# Reading a nanobody's interface with proteasome assembly chaperone 4

Our starting design is a 121-residue nanobody that sits against the strands and neighbouring loops of its target, proteasome assembly chaperone 4 from Anoplura (sucking lice).

Target, possibly a single domain: MDFNKEEIKINPSTIGVYTFTTNVAERQIKFEVLKFKDSIFVWIGEKHMRVFNDLSLSTLFPKTMEPIGTKIMGDQTNLTSSNIANKLSKKLSKPVYVSFNLVDDRLTVAVVNSKLAEEIKNNPQFF

Starting nanobody: QVQLVESGGGLVQAGGSLRLSCAASGFTLDDSIVWWYRQAPGKEREWVAAIITIGGITWYADSVKGRFTISRDNAKNTVYLQMNSLKPEDTAVYYCNVGLFRGSSRPKQYWGQGTQVTVSA

The two are predicted to dock like this:
């Protein structure tokens, strides 16, 4: 039996919730994706520590389609969630909210970005 | 007028319970994220709990996990914080903050004025 198999919860009433994980060294990283009518919300954190200390929004300028990130909550000097949100917003051509609740370092952020790109490619219906 | 009002605070003995309310008027809490924060005298503001209203997905700070429950009443445009097994260290002013998921619109955040919770030994 795959002990790490996660239940994917789809709320049939209004919102599909998509959950997946990846690892960075010994830490298990969890992603929760909520697809709203016109936007995407992504929560990123350690699987067993459900904290919510950070939120950024990225939107696209209508004429140029260039992303602009805005910190909504959390440490204003930490740009990681804004940067992830900008990348996702440009890739998905829609507003993206990102909550990033990890101790960030170059490896962790690289793995997070790589996993998001993989999941968007393989499971686009949830984004 | 757009307004966000916390209520339900008060004085309670340790081990007791209170239910805080965060009621919105002038806008709907559909497609929202709602946070509860608290701030004790001389301390930094501390995040306590969060809910995404339409999906009902919740998060809790470790200090309140298992004791506090955040929930939504769809009919009343209100989010609640049920606080059980209260401890003196839960004494603080509690605030709700609302962020609206408005697609391409710039985010709008609303803060209430806070409600005092005092837990006596």
């Amino acid at each position: 039996m795959d002990f790490n198999k996660e239940e994917i919860k789809i709320n049939p009433s209004t919102i599909g919730v998509y959950t997946f994980t990846t690892n960075v060294a010994e830490r298990q990283i969890k992603f929760e994706v909520l697809k709203f009518k016109d936007s995407i919300f992504v929560w990123i954190g350690e699987k067993h520590m459900r904290v919510f200390n950070d939120l950024s929004l990225s939107t696209l300028f209508p004429k140029t389609m260039e992303p602009i990130g805005t910190k909504i909550m959390g440490d204003q000097t930490n740009l990681t969630s804004s940067n992830i949100a900008n990348k996702l917003s440009k890739k998905l051509s829609k507003p993206v909210y990102v909550s990033f609740n990890l101790v960030d370092d170059r490896l962790t952020v690289a793995v997070v970005n790589s996993k998001l790109a993989e999941e968007i490619k393989n499971n686009p219906q949830f984004f | 007028q757009v307004q966000l009002v916390e209520s339900g605070g008060g004085l309670v003995q340790a081990g007791g319970s209170l239910r805080l309310s965060c009621a919105a008027s002038g806008f709907t809490l559909d497609d929202s994220i709602v946070w509860w924060y608290r701030q004790a005298p001389g301390k930094e503001r501390e995040w306590v709990a969060a809910i995404i209203t339409i999906g009902g997905i919740t998060w809790y700070a470790d200090s309140v996990k298992g004791r506090f429950t955040i929930s939504r009443d769809n009919a009343k445009n209100t989010v609640y914080l049920q606080m059980n097994s209260l401890k003196p260290e839960d004494t603080a002013v509690y605030y709700c903050n609302v962020g609206l998921f408005r697609g391409s619109s710039r985010p709008k955040q609303y803060w209430g004025q806070g409600t005092q919770v005092t837990v006596s030994a």

Numbering is sequential along each chain, not by antibody convention. All structures and outcomes here are computed, not measured.

The nanobody's I33, W35, W47, A50 and W59 gather around the target's F52. From CDR2, I52 meets the target's L34, F36 and F41, while in CDR3, F101 reaches the target's Y97 and P107 its I72. Each variant is compared with the baseline, the best design so far.

## 1. W to Y at position 35

If built, would this CDR1 variant outbind the baseline? Probably not; it is predicted to fall far short. W35 lies against the target's F52, L55 and M73, and with tyrosine no reliable pose emerges. A smaller, more polar ring may cover this hydrophobic patch poorly.

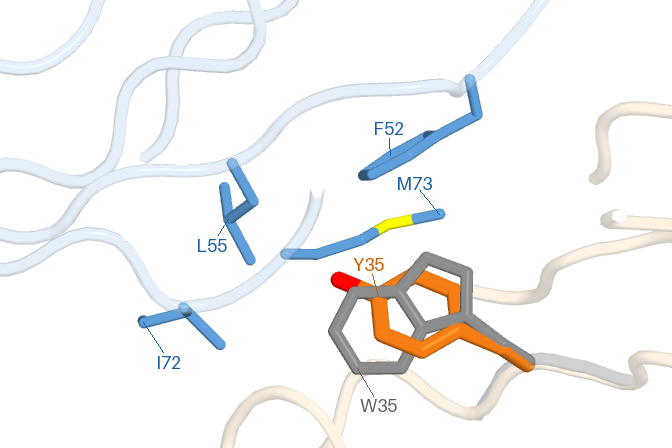
W35Y laid onto the earlier pose, with the old side chain gray, the new one orange and target F52, L55, I72 and M73 blue. In every panel, a dashed line is a polar contact in that particular model; some don't hold up in repeat predictions, and the text doesn't count them.

## 2. G to L at position 99

True or false: this CDR3 substitution weakens binding? False; predicted binding becomes much stronger. Glycine makes no consistent contact, whereas leucine meets the target's I72, plausibly filling a hydrophobic gap. The binder's W47 gains hydrogen bonds to the target's N53 and F52 backbone, although CDR2 lets go of the target's I15 and V17. This becomes the baseline.

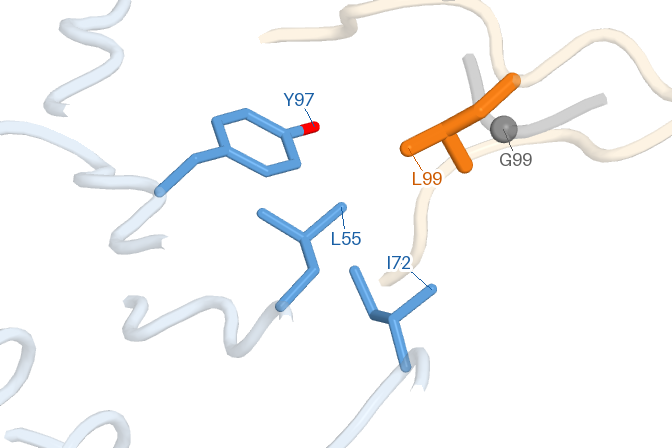
G99L beside target L55, I72 and Y97.

## 3. I to L at position 57, L to P at position 99

What would you anticipate from this pair? A steep predicted decline. In CDR2, residue 57 trades the target's L34 for V17 and E32, while P99 still touches the target's I72. CDR1 gains contacts, but the binder's W47 loses its hydrogen bonds. Proline may distort CDR3, though neither substitution can be blamed alone.

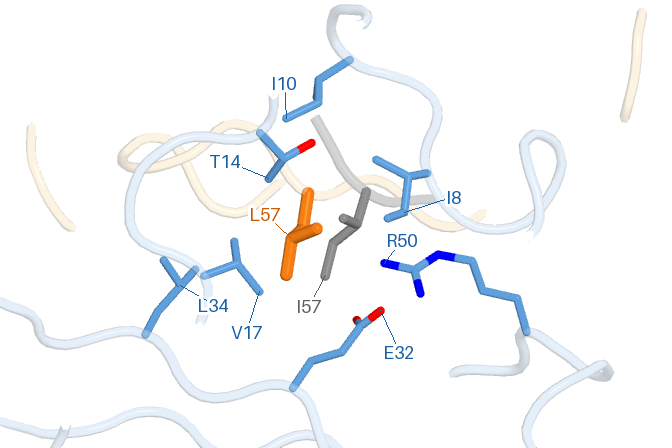
I57L with target residues including V17, E32 and L34.

## 4. I to T at position 33

What is the net effect of threonine here in CDR1? A large predicted loss. In the baseline, I33 rests on the target's F41; the variant finds no dependable pose. That aromatic neighbour probably favors a fully nonpolar partner.

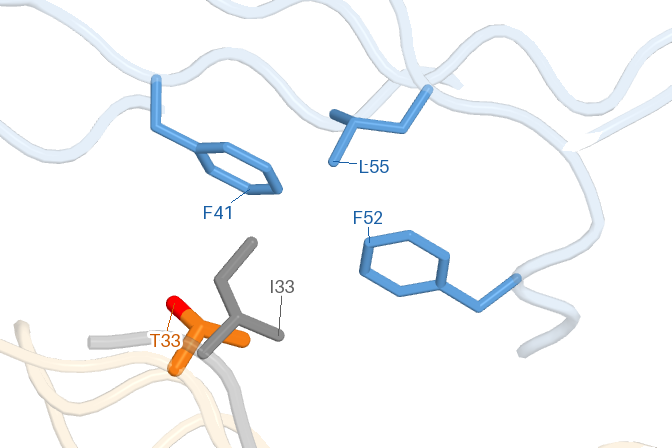
I33T laid onto the earlier pose, near target F41, F52 and L55.

## 5. W to Y at position 59

Which way, if any, does this CDR2 substitution move binding? In the prediction, it stays put. Tyrosine keeps the target's W43, R50 and F52, swaps F41 for V51 and hydrogen-bonds to E32. The binder's Y60 adds a backbone hydrogen bond to the target's R50. Gains seem to offset losses, and W59 remains.

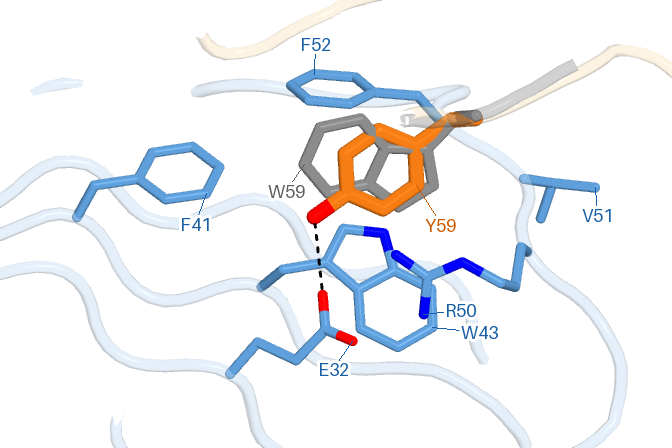
W59Y among target E32, F41, W43, R50, V51 and F52.

## 6. I to K at position 57

Would lysine here beat the baseline? Probably not; predicted binding is weaker. Lysine leaves the target's L34 for V17 and forms a salt bridge with E32, but also approaches the target's positive K30 and R50. The binder's W59 loses the target's F41. Repulsion and lost packing may outweigh the salt bridge.

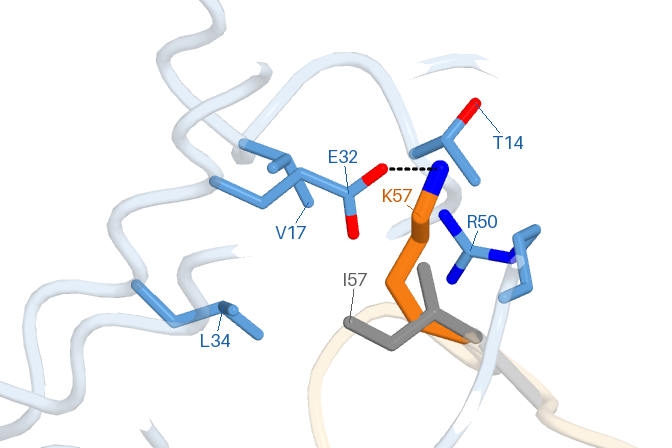
I57K near target V17, E32, L34 and R50.

## 7. I to R at position 33

True or false: arginine here weakens binding? True, and greatly, by prediction. Where isoleucine meets the target's F41, arginine yields no trustworthy pose. Together with threonine, it suggests that this hydrophobic site resists polar side chains, small or large.

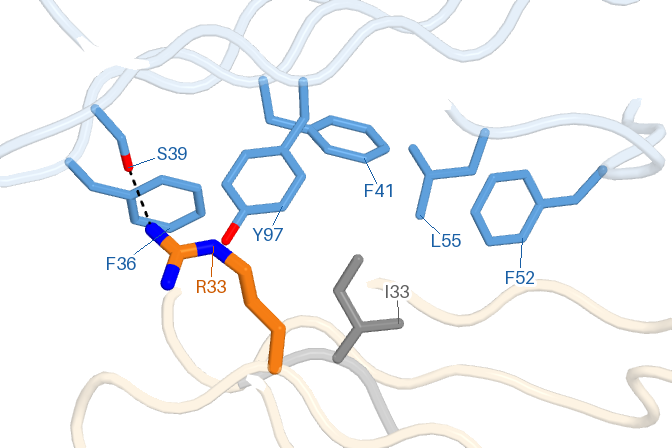
I33R with target residues including F36, F41 and F52.

## 8. S to Q at position 105

What would you expect from glutamine here in CDR3? Essentially no predicted change. Serine only grazes the target's T59, and glutamine finds no lasting partner. The binder's F101 loses the target's F41 without evident cost. S105 stays.

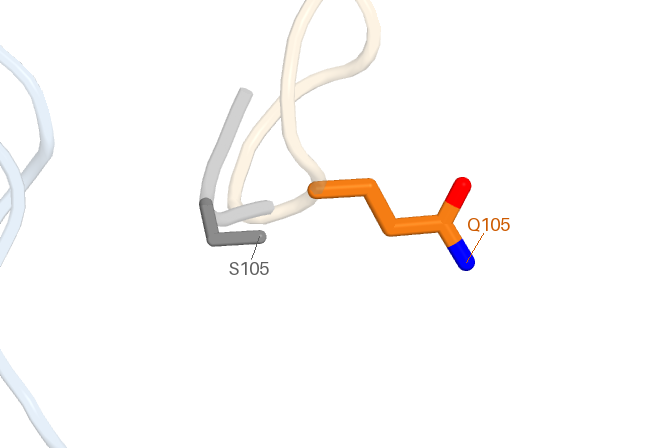
S105Q, with the old binder laid onto the new pose and no target residue close enough to draw.

## 9. G to D at position 103

What is the net effect of this added charge in CDR3? None to speak of, as modelled. Glycine brushes the target's D38 and P95; aspartate lies against D38, like charge beside like. Added contact may offset the repulsion, or water may screen it. G103 stays.

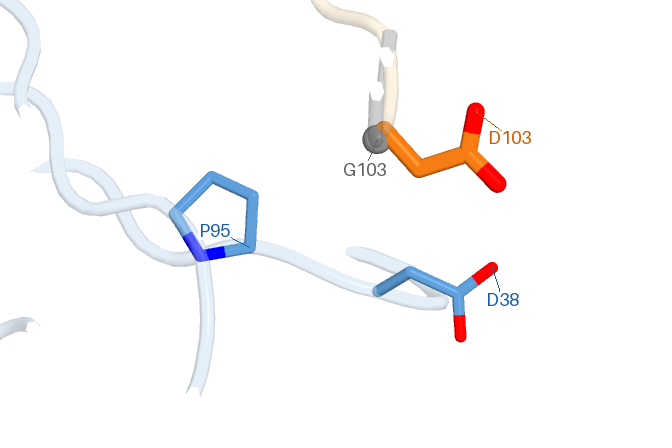
G103D beside target D38 and P95.

## 10. W to L at position 35

In which direction does leucine here move binding? Sharply downward, the prediction says. It keeps the target's F52 but loses L55 and M73, and the binder's W47 loses its hydrogen bonds. With tyrosine also faring badly, tryptophan's breadth seems to matter more than aromaticity or hydrophobicity alone.

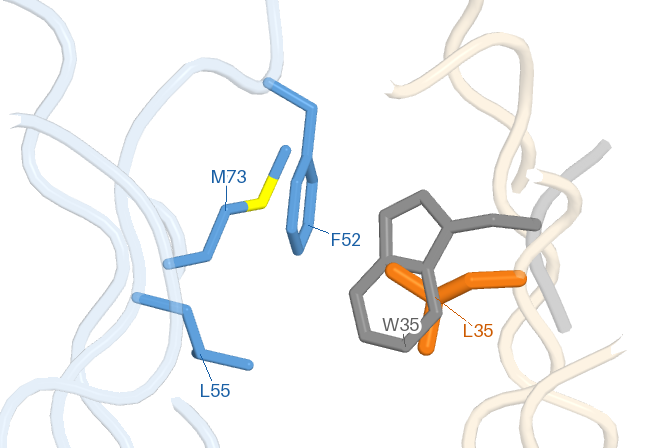
W35L facing target F52, L55 and M73.

## 11. L to S at position 99

Would a serine variant outbind the baseline? Probably not; it is expected to trail badly. Leucine's contact with the target's I72 dwindles to a graze, and the binder shifts its pose. Serine is probably too small and polar to fill this space.

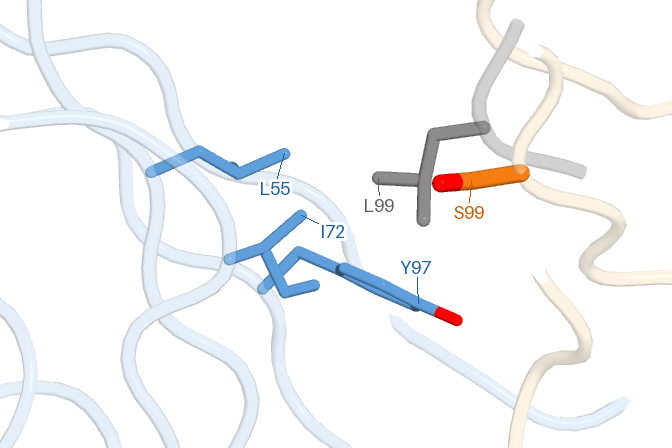
L99S near target L55, I72 and Y97.

## 12. L to I at position 99

True or false: exchanging leucine for its isomer weakens binding? True; predicted binding is far weaker. Both touch the target's I72, so the contacts do not explain it. Perhaps isoleucine's branch beside the backbone fits poorly, making shape as important as hydrophobicity.

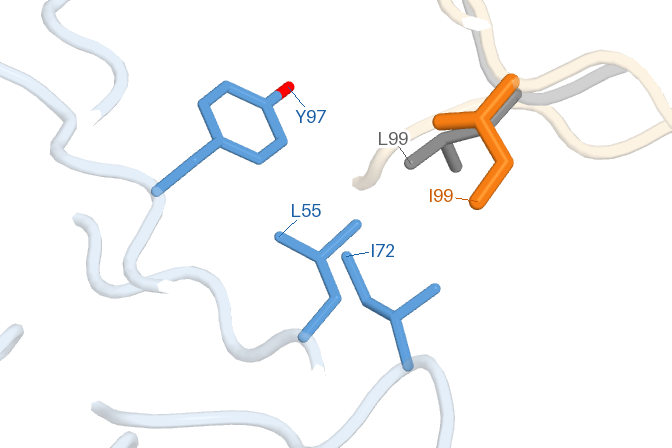
L99I near target L55, I72 and Y97.

## 13. G to Y at position 55

What would you anticipate from a ring here in CDR2? A predicted improvement. Glycine has no steady partner, but tyrosine spreads over the target's G16, V17, L34 and F36 and hydrogen-bonds to its K35 backbone. The binder's I57 also regains the target's V17. Covering this largely nonpolar surface probably explains the gain, and the variant becomes the baseline.

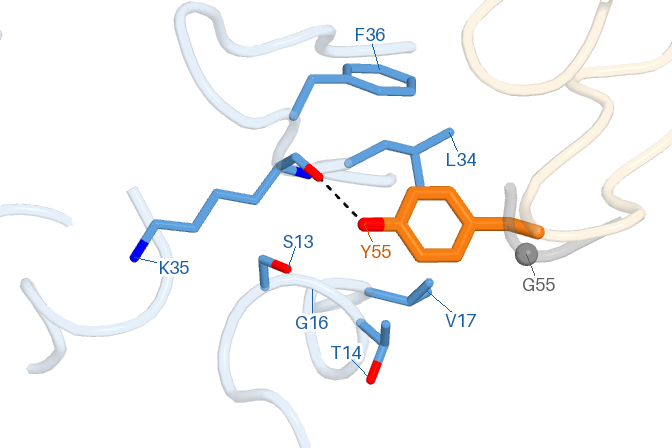
G55Y with target residues including G16, V17, L34, K35 and F36.

## 14. I to A at position 54, F to L at position 101

What is the net effect of shrinking both side chains? A predicted gain. Residue 54 only skims the target's F36, before and after. L101 keeps the target's F36 and Y97 without phenylalanine's F41 contact, and the binder's L100 regains a backbone hydrogen bond to the target's Y97. CDR3 may settle better, but neither substitution earns the credit alone. Both enter the baseline.

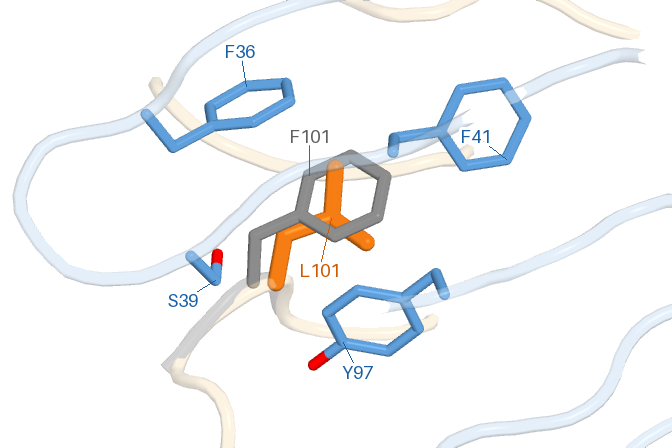
F101L beside target F36, S39, F41 and Y97.

## 15. S to P at position 105

Which way does proline here move binding? Neither way, as computed. Serine skims the target's T59, and proline skims T59 and T70. As with glutamine, the position seems too peripheral to matter, and serine remains.

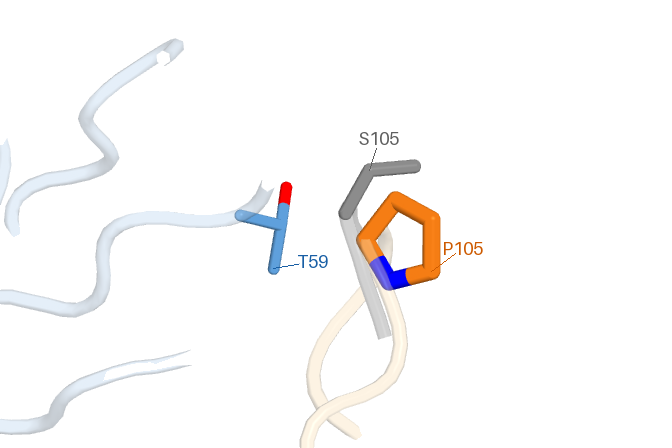
S105P near target T59.

## 16. L to D at position 101

Would aspartate here beat the baseline? Probably not; they are predicted to be even. It keeps the target's F36 and Y97 and hydrogen-bonds to S39 and Y97. However, the binder's L100 loses its backbone hydrogen bond, and its Y55 trades packing against the target's F36 for K35. These changes appear to cancel, so L101 stays.

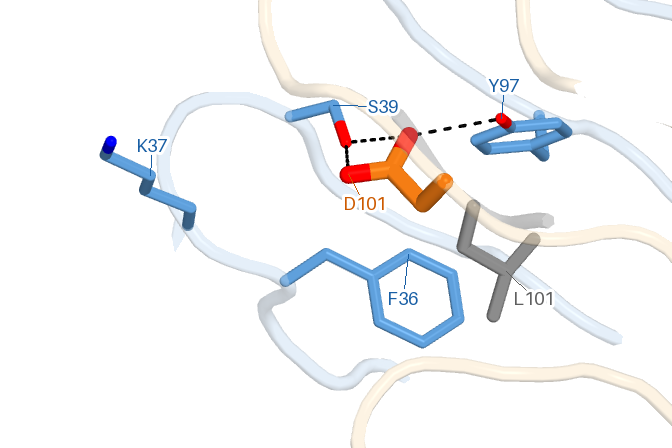
L101D among target F36, K37, S39 and Y97.

## What does this target want?

The best design comes from variant 14 and carries A54, Y55, L99 and L101. It is predicted to bind far better than the start, with a confidently modelled interface.

Final nanobody: QVQLVESGGGLVQAGGSLRLSCAASGFTLDDSIVWWYRQAPGKEREWVAAIITAYGITWYADSVKGRFTISRDNAKNTVYLQMNSLKPEDTAVYYCNVLLLRGSSRPKQYWGQGTQVTVSA

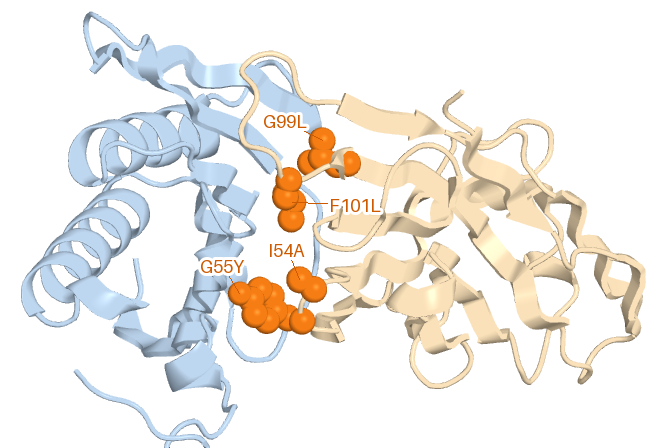
The final complex, with the target pale blue, the binder pale orange and side chains that differ from the start as orange spheres.

The predictions favor closely fitted hydrophobic side chains at the centre: tryptophan at binder position 35 over the target's F52, L55 and M73, isoleucine at 33 against its F41, and leucine specifically at 99 against its I72. They also favor tyrosine at 55 and isoleucine at 57 over the target's V17 and L34. The binder's W47 and I52 contribute contacts too, though neither is varied.

There is more freedom at binder position 59, which accepts tryptophan or tyrosine, and at 101, where leucine and a hydrogen-bonding aspartate come out level. Positions 103 and 105 tolerate the changes tried without benefit. The predictions argue against polar residues at 33, smaller ones at 35, lysine at 57 and even a near match for leucine at 99.